Editing a nanobody against a DUF3846 domain-containing protein

The target is a DUF3846 domain-containing protein from Enterobacteriaceae, possibly just one domain of it.

Target sequence: MALLISADDRITRLSPLDLEGSRDNDGAFSLADMQQLVGGYIEAVKLNPVIVHENIRYCWLIINEEGKLLSLPVNKNATLLVKSVISPGDYIVGNALMLEETEFQ

Starting nanobody binder, numbered sequentially along the chain: EVQLVESGGGQVETGGSLRLSCQASGSYTSRTVMAWFRQRPGKEREFVATIGNGDIFITYGSSVKGRFTISRDNAKSTVYLQMNSLKPEDTAVYYCYALQGRSRSWGQGTQVTVSS

Here is the predicted structure of the unmutated complex.
Amino acid sequence: MALLISADDRITRLSPLDLEGSRDNDGAFSLADMQQLVGGYIEAVKLNPVIVHENIRYCWLIINEEGKLLSLPVNKNATLLVKSVISPGDYIVGNALMLEETEFQ
Amino acid sequence: EVQLVESGGGQVETGGSLRLSCQASGSYTSRTVMAWFRQRPGKEREFVATIGNGDIFITYGSSVKGRFTISRDNAKSTVYLQMNSLKPEDTAVYYCYALQGRSRSWGQGTQVTVSS
């Protein structure tokens, strides 16, 4: 089960099975649904080390590839959650989707 | 490719309301990501709102949240931006944006002017 961290401060649990475009995608989110969730082209960032949150191991962060170019709002919750794997002083913008290993590809 | 035409811009007093429309054509579907951006005088283009296929896919920029509402009517291939409680800072050219697969499109823009 993935974690959708909205830039407007909502945190939502989400499964590929909950989305019409992803429920027949072998347990992974489709490209089209990920693009809708982040509002643009996706960038997939491997989380190394993995991030454990509420007993779920997150291996991937999906964000808008052009988020800073498009001036998307800073995502304070996502930035805090992934602080250990991004450069000091860096930040996440726009919606962020954290995925388990099998939910990507 | 998706083609986009904005309408509904104009002049309005502070505190007033306007509704912008973006008519889509071409390869538009209910799964096309639609958004509004704006460019204020002397500023970079900034994000206003985005809408996908359903409420979970709606996000607002912090300066407009609570005042603006994005919506879509797929039967009319149209996306709307309802702008309430308008402020002089909302004066800008408003652009419609569409993303489908690897194709993206911008509209020509519509001017919104909020007078004191």
């Amino acid at each position: 089960m993935a974690l959708l961290i909205s830039a407007d401060d909502r945190i939502t649990r989400l499964s590929p099975l909950d989305l019409e475009g992803s429920r027949d995608n072998d347990g992974a989110f489709s490209l089209a649904d990920m693009q809708q969730l982040v509002g643009g082209y996706i960038e997939a960032v491997k989380l190394n080390p993995v991030i454990v949150h509420e007993n779920i191991r997150y291996c991937w962060l999906i964000i808008n590839e052009e988020g800073k170019l498009l001036s998307l709002p800073v995502n304070k919750n996502a930035t805090l959650l992934v602080k250990s794997v991004i450069s000091p002083g860096d930040y996440i913008v726009g919606n962020a989707l954290m995925l388990e290993e099998t939910e990507f590809q | 490719e998706v083609q986009l035409v904005e309408s509904g811009g104009g002049q309005v007093e502070t505190g007033g309301s306007l509704r912008l429309s973006c008519q889509a054509s071409g390869s538009y579907t209910s799964r096309t990501v639609m958004a509004w951006f704006r460019q204020r005088p002397g500023k970079e283009r900034e994000f206003v709102a985005t809408i996908g296929n359903g409420d979970i896919f709606i996000t607002y920029g912090s300066s407009v949240k609570g005042r603006f509402t994005i919506s879509r009517d797929n039967a009319k291939s149209t996306v709307y931006l309802q702008m309430n409680s308008l402020k002089p800072e909302d004066t800008a050219v408003y652009y419609c944006y569409a993303l489908q697969g690897r194709s993206r499109s911008w509209g020509q823009g519509t001017q919104v002017t909020v007078s004191s």

Every structure and every change in binding here is a computer prediction rather than a measurement.

Design 1. Which way does affinity for the target move with N53→S? Prediction: it stays about where it is. In the binder's CDR2, N53 makes a backbone hydrogen bond with Q36 on a target helix. Serine also hydrogen-bonds to Q36, so either small polar residue seems to serve. The starting design remains the best design so far.

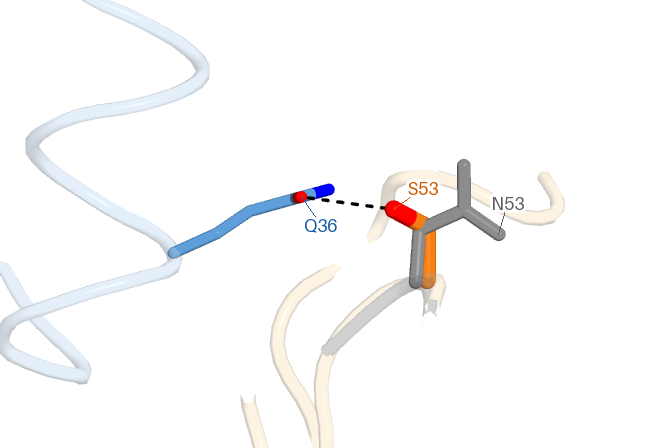
N53→S beside target Q36, with the old side chain gray, the new one orange and target residues blue. These views use one predicted model apiece and draw its polar contacts as dashes; a bond that most other predictions lack is treated as absent in the text.

Design 2. Does F57→W damage the interface? Prediction: yes, binding likely suffers badly. F57 in CDR2 rests against the target's helical Q36 and L37. With tryptophan, the binder cannot be placed reliably, so there are no new contacts to compare. The double ring may be too bulky here, and F57 stays.

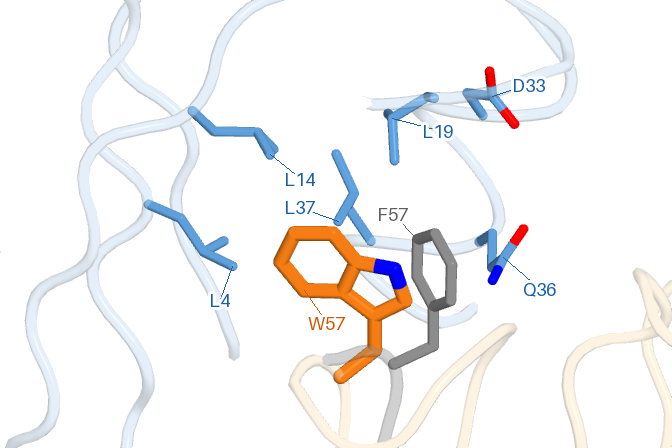
F57→W among target L19, Q36 and L37.

Design 3. Does the L99→V variant lose affinity? Prediction: no, it gains a great deal. Both residues at this CDR3 position pack against the target's loop residues G40 and Y41. Elsewhere, binder V33 now reaches target Q35, while binder T59 packs against target D8 and binder K65 forms a salt bridge with it. The shorter side chain may let the whole binder settle more snugly. This becomes the best design so far.

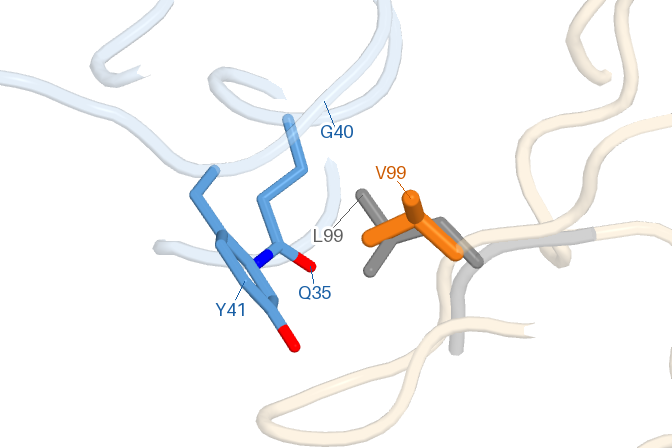
L99→V next to target Q35, G40 and Y41.

Design 4. Is binding lower or higher after G52→R/F57→T/I58→K? Prediction: much lower. Before these CDR2 edits, G52 grazes target Q36, F57 packs against target L19, Q36 and L37, and I58 makes a backbone hydrogen bond with target R10. Afterward, no dependable bound arrangement emerges. Crowding at 52, loss of the ring at 57 and positive charge near R10 are all possible causes. None of the edits is kept.

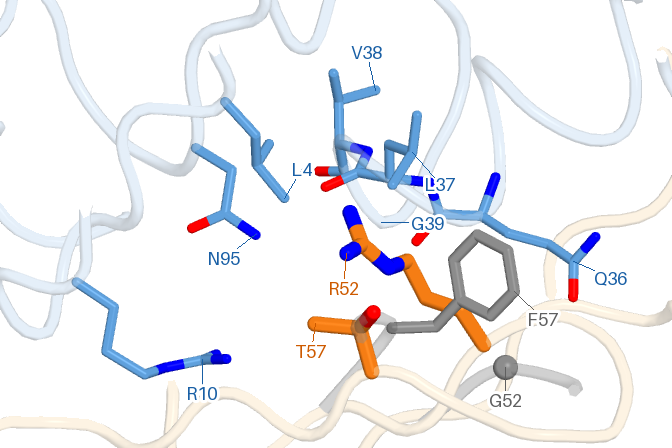
G52→R/F57→T laid onto the earlier design's pose, near target R10, Q36 and L37.

Design 5. What is the verdict on R104→L: tighter, looser or the same binding? Prediction: far looser. R104 in CDR3 lies against target Y41 and E66 and forms a salt bridge with E66. Leucine packs against target G40 and Y41 but has no charge to offer, and binder V33 loses its contact with target Q35. The charge pair probably matters, and arginine stays.

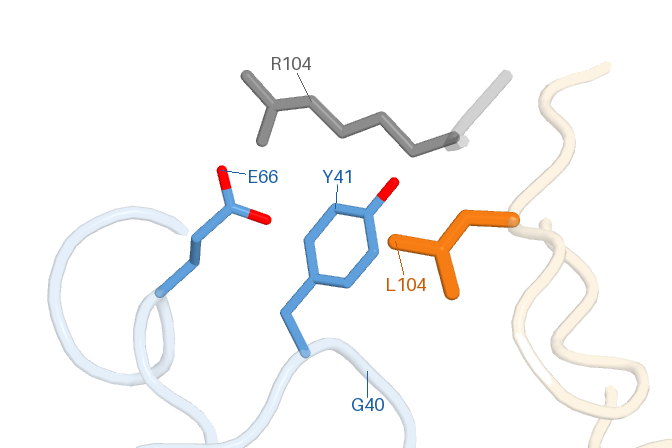
R104→L beside target G40, Y41 and E66.

Design 6. In which direction does I56→F/T59→Y move affinity? Prediction: sharply downward. In CDR2, I56 sits against the target's strand leucines L4 and L14, whereas phenylalanine meets target T12 instead. T59 packs against target D8 and N95 and hydrogen-bonds to N95; tyrosine retains only the N95 packing. Binder R31 gains a backbone hydrogen bond with target Q36, but binder K65 loses its bond to the D8 backbone. Either edit could be responsible, and both are dropped.

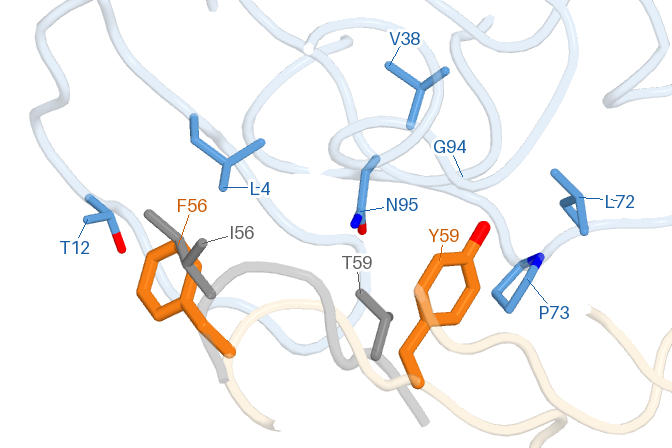
I56→F/T59→Y with target L4, T12 and N95.

Design 7. Does R31→K/D55→E/G101→L harm the interface? Prediction: no, binding likely holds. In CDR1, lysine gives up R31's salt bridge with target D33 and only brushes target G21 and Q36. In CDR2, D55 has no steady partner, and glutamate just reaches target R10. In CDR3, leucine trades G101's backbone hydrogen bond with target Q35 for packing on target L31. Binder S103 also gains a backbone bond with target Y41, while binder V33 leaves Q35. Gains and losses may cancel, and design 3 remains the best design so far.

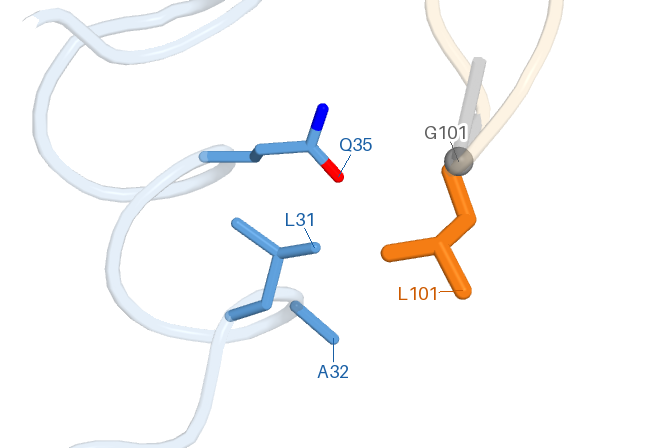
G101→L near target L31, A32 and Q35.

Design 8. Is affinity lost with Q100→Y/G101→L? Prediction: no, affinity is gained. In CDR3, Q100 grazes target Q35, and tyrosine lightly touches both A32 and Q35. This time L101 packs against the target's helical L31 and A32 while keeping the backbone hydrogen bond with Q35. Covering nonpolar surface without giving up that bond plausibly helps, though neither edit is tested alone. The pair is carried forward in the new best design so far.

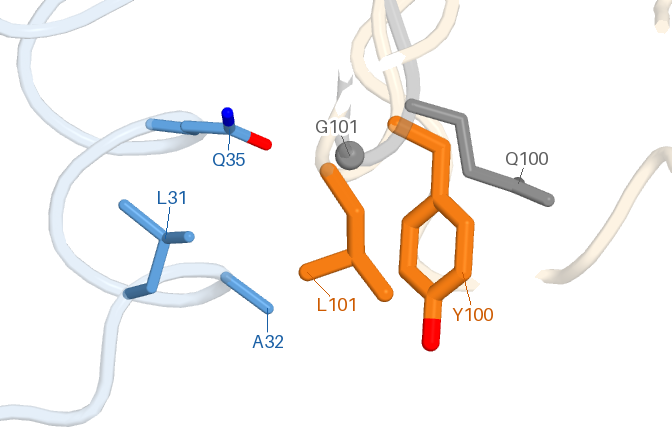
Q100→Y/G101→L against target L31, A32 and Q35.

Design 9. Does V33→I leave binding lower or higher? Prediction: far lower. Both residues at this CDR1 position contact target Q35, Q36 and G39, so the visible changes lie elsewhere. Binder R31 gains a backbone bond with target Q36, but the salt bridge from binder K65 to target D8 disappears. Target E66 also loses a hydrogen bond from binder Y97 and packing from binder R104. One extra carbon in a tight spot may shift the whole binder. The edit is discarded.

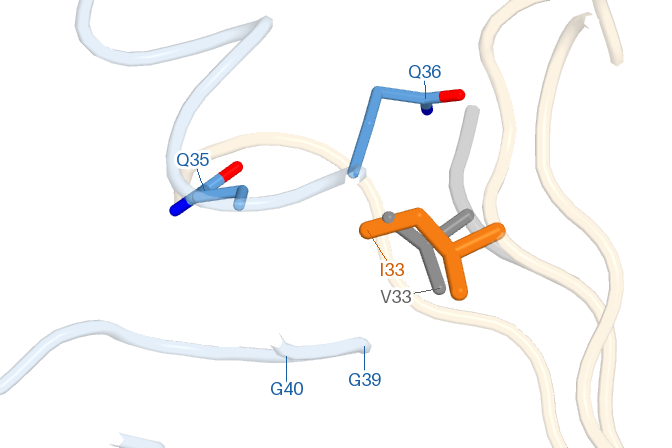
V33→I beside target Q35, Q36 and G39.

Design 10. Tighter, looser or the same with T29→S/R31→K/N53→S? Prediction: about the same. Position 29 in CDR1 has no steady target contact either way. R31, now hydrogen-bonded to target S30, gives way to a lysine that skims target E20, G21 and Q36. S53 keeps the backbone bond with Q36 and adds further hydrogen bonding to it. These polar exchanges seem to matter little overall, and none is kept.

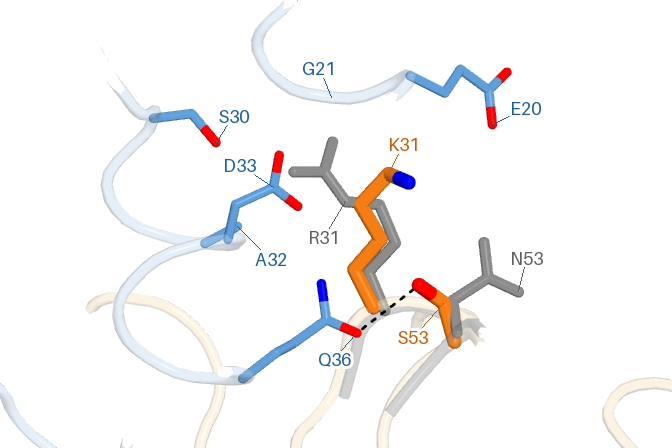
R31→K/N53→S near target E20, G21, S30 and Q36.

Design 11. Where does affinity go with S103→F? Prediction: essentially nowhere. Serine at this CDR3 position only grazes target Y41, and phenylalanine does no more. A large nonpolar ring probably adds little unless it finds a surface to lie against. Design 8 remains the best design so far.

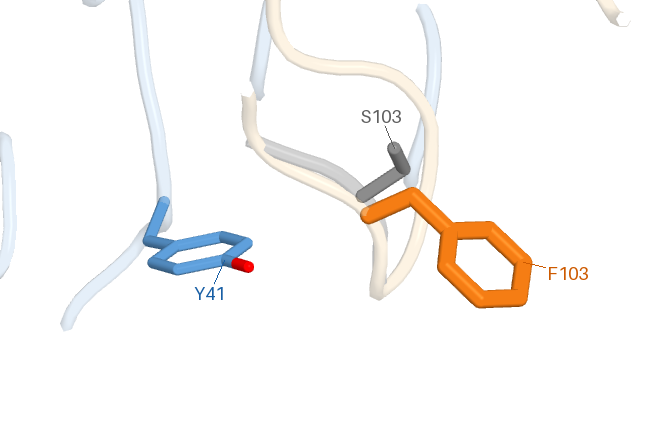
S103→F near target Y41.

Design 12. Would F57→N damage the interface? Prediction: yes, binding likely suffers heavily. Of phenylalanine's target partners, L19, Q36 and L37, asparagine keeps only Q36. The neighboring binder I56 also comes away from target L4 and L14, although binder R31 gains a backbone bond with Q36. A small polar side chain appears to suit this leucine-rich patch poorly, and F57 is retained.

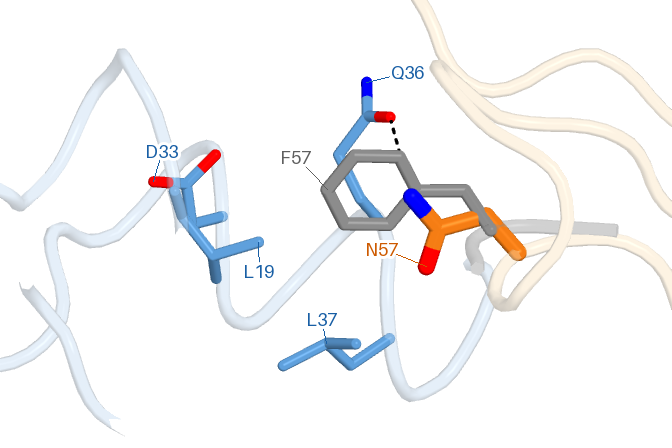
F57→N among target L19, Q36 and L37.

Design 13. Does the T29→S/N53→S variant lose affinity? Prediction: no, affinity is roughly preserved. Binder position 29 again has no lasting contact, and S53 again adds hydrogen bonding to target Q36 while keeping the backbone bond. The addition may bring little because polar groups must give up water to pair with each other. Neither edit is carried forward.

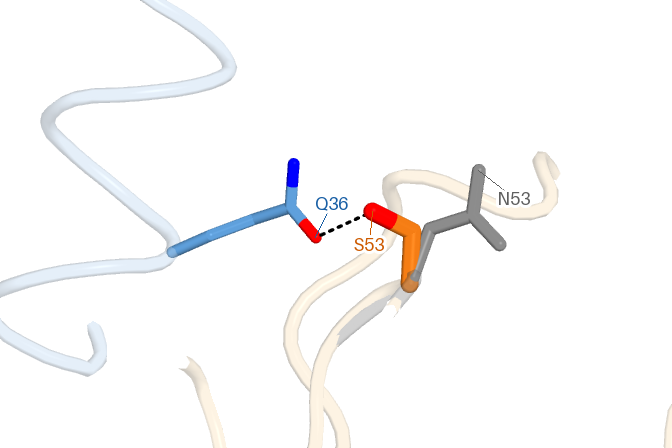
N53→S next to target Q36.

Design 14. Is binding higher or lower after I58→Q/V99→E? Prediction: much lower. Beforehand, binder I58 makes a backbone hydrogen bond with target R10, and binder V99 packs against target G40 and Y41. The variant has no trustworthy modelled position on the target. Burying a charge where valine sits is a plausible cause, but the edit at 58 could contribute. Both are dropped.

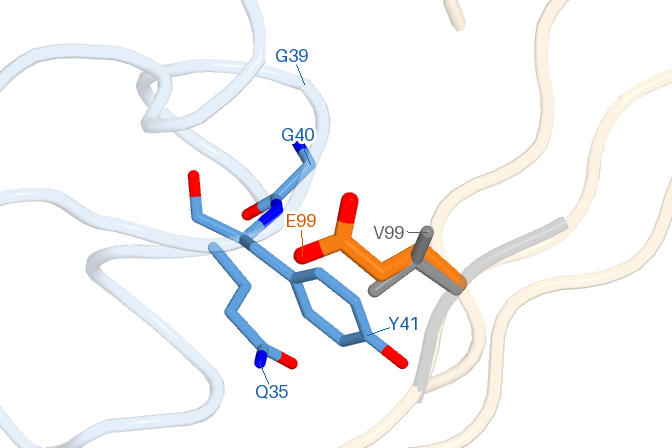
V99→E laid onto the earlier design's pose, beside target Q35, G40 and Y41.

Design 15. What is the verdict on R31→K/M34→F/N53→S? Prediction: about the same binding. Lysine again trades R31's hydrogen bond with target S30 for glancing contact, here with target G21 and Q36. Position 34 in CDR1 makes no steady target contact as either residue, and S53 bonds with Q36 as in design 13. The main packing seems undisturbed, and the best design so far is unchanged.

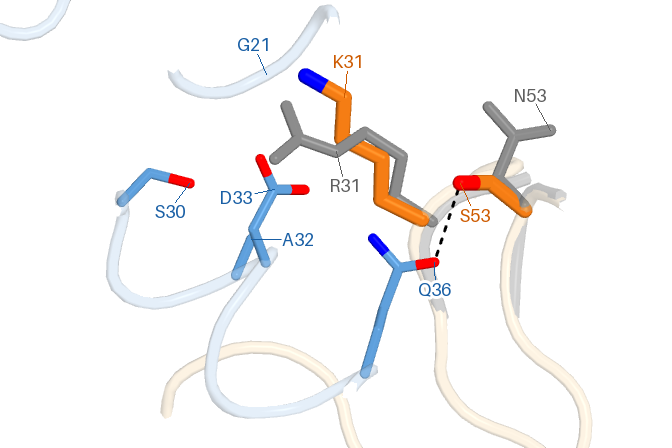
R31→K/N53→S with target G21, S30 and Q36.

Design 16. Which way does I56→Y/F57→H move affinity? Prediction: steeply downward. Tyrosine abandons I56's target partners, L4 and L14, and merely brushes target R10 and L19. Histidine keeps F57's contacts with target Q36 and L37 but loses L19. Binder R31 gains a backbone bond with Q36, while binder R104 stops packing against target E66. These more polar residues probably cover the target's leucines less well, though their effects cannot be separated. Neither is kept.

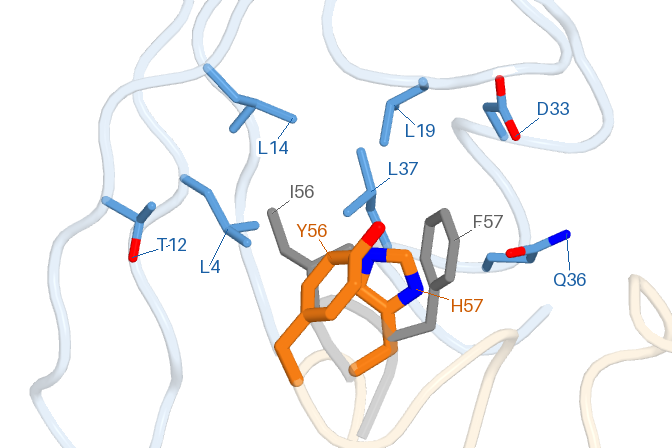
I56→Y/F57→H among target L4, L14, L19, Q36 and L37.

Design 17. Does R102→W hurt the interface? Prediction: no, binding likely holds. This CDR3 position makes a backbone hydrogen bond with target Y41, which tryptophan preserves while adding contact with target L31. The extra packing brings no clear benefit, suggesting that the backbone matters more here than the side chain. R102 stays.

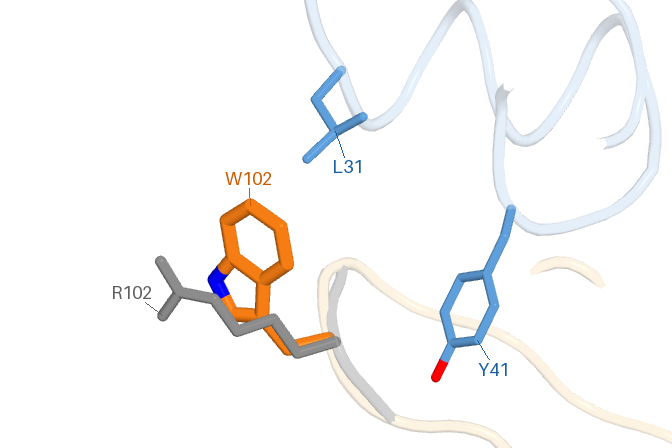
R102→W near target L31 and Y41.

Design 18. Does Y100→N/R102→Y cost affinity? Prediction: yes, affinity is lost. Binder Y100 lightly touches target A32 and Q35, whereas asparagine lightly touches Q35 and Y41. Y102 keeps the backbone bond with Y41, and binder S103 gains one, but binder V33 loses contact with Q35. Since position 102 tolerates tryptophan, losing the ring at 100 is the likelier cause, though such faint contacts explain little. Both edits are discarded.

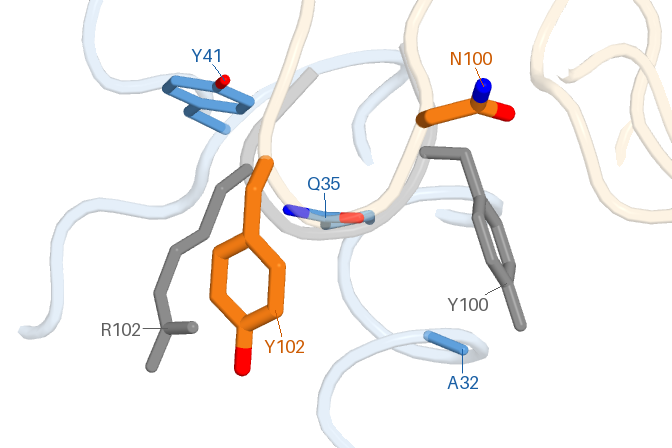
Y100→N/R102→Y beside target A32, Q35 and Y41.

Design 19. Is binding lower or higher after R31→Y/V33→S/T59→W? Prediction: higher. In CDR1, tyrosine replaces R31's hydrogen bond to target S30 with packing on target G21, and serine keeps only Q36 of V33's target partners. In CDR2, tryptophan gives up T59's contact with target D8 and hydrogen bond to N95, but spreads across target loop residues A7, P73, G94 and N95. Binder N53 gains a hydrogen bond with target E20, while binder R104 loses packing on E66. The broad tryptophan contact is a plausible source of the gain, but no edit is isolated. All three are kept.

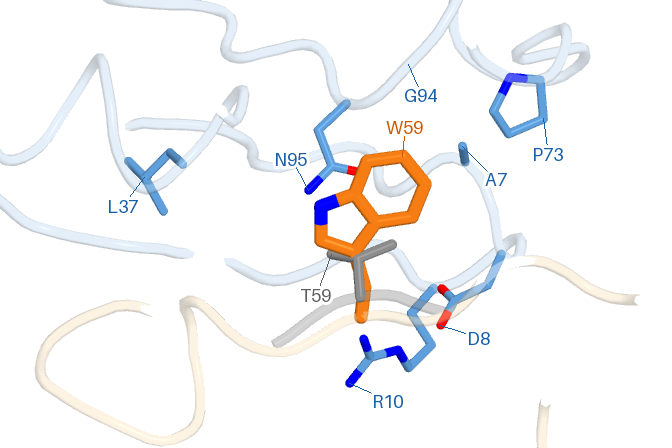
T59→W among target A7, P73, G94 and N95.

Design 19 is the best overall, carrying R31→Y/V33→S/T59→W/L99→V/Q100→Y/G101→L. Its interface is modelled with confidence, and it is predicted to bind far better than the starting design.

Final sequence: EVQLVESGGGQVETGGSLRLSCQASGSYTSYTSMAWFRQRPGKEREFVATIGNGDIFIWYGSSVKGRFTISRDNAKSTVYLQMNSLKPEDTAVYYCYAVYLRSRSWGQGTQVTVSS

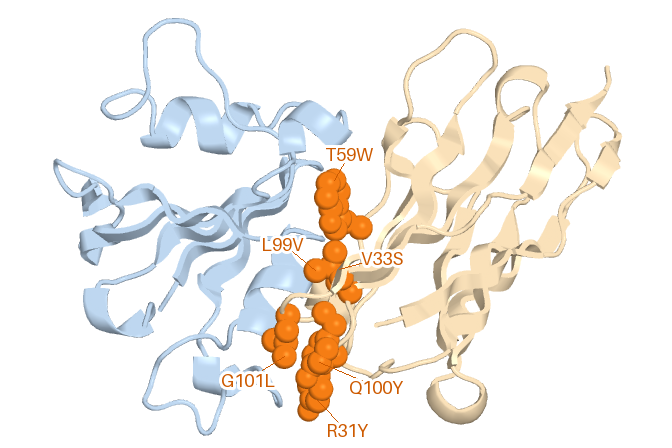
The final complex, with the target pale blue, the binder pale orange and side chains that differ from the start as orange spheres.

For this target, the predictions favor closely fitted nonpolar side chains supported by charge pairs. In the binder's CDR2, they favor I56 against target L4 and L14, and F57 against target L19, Q36 and L37. In CDR3, they favor a compact valine at 99 against target G40 and Y41, and a positive R104 paired with target E66. Y100 with L101 suits the target helix around L31 and A32, and a broad W59, together with Y31 and a small S33, suits the final interface, though these are supported only as groups.

The framework also contributes, although no edit tests it: binder F37, F47 and W106 cover target L70, L72 and P73, and binder K65 pairs with target D8. Binder positions 29, 34, 53, 102 and 103 tolerate the substitutions tried. The predictions argue against extra bulk at 33, tryptophan or polar residues at 57 and loss of the charge at 104, and, less certainly, against aromatic rings at 56 or a charge at 99.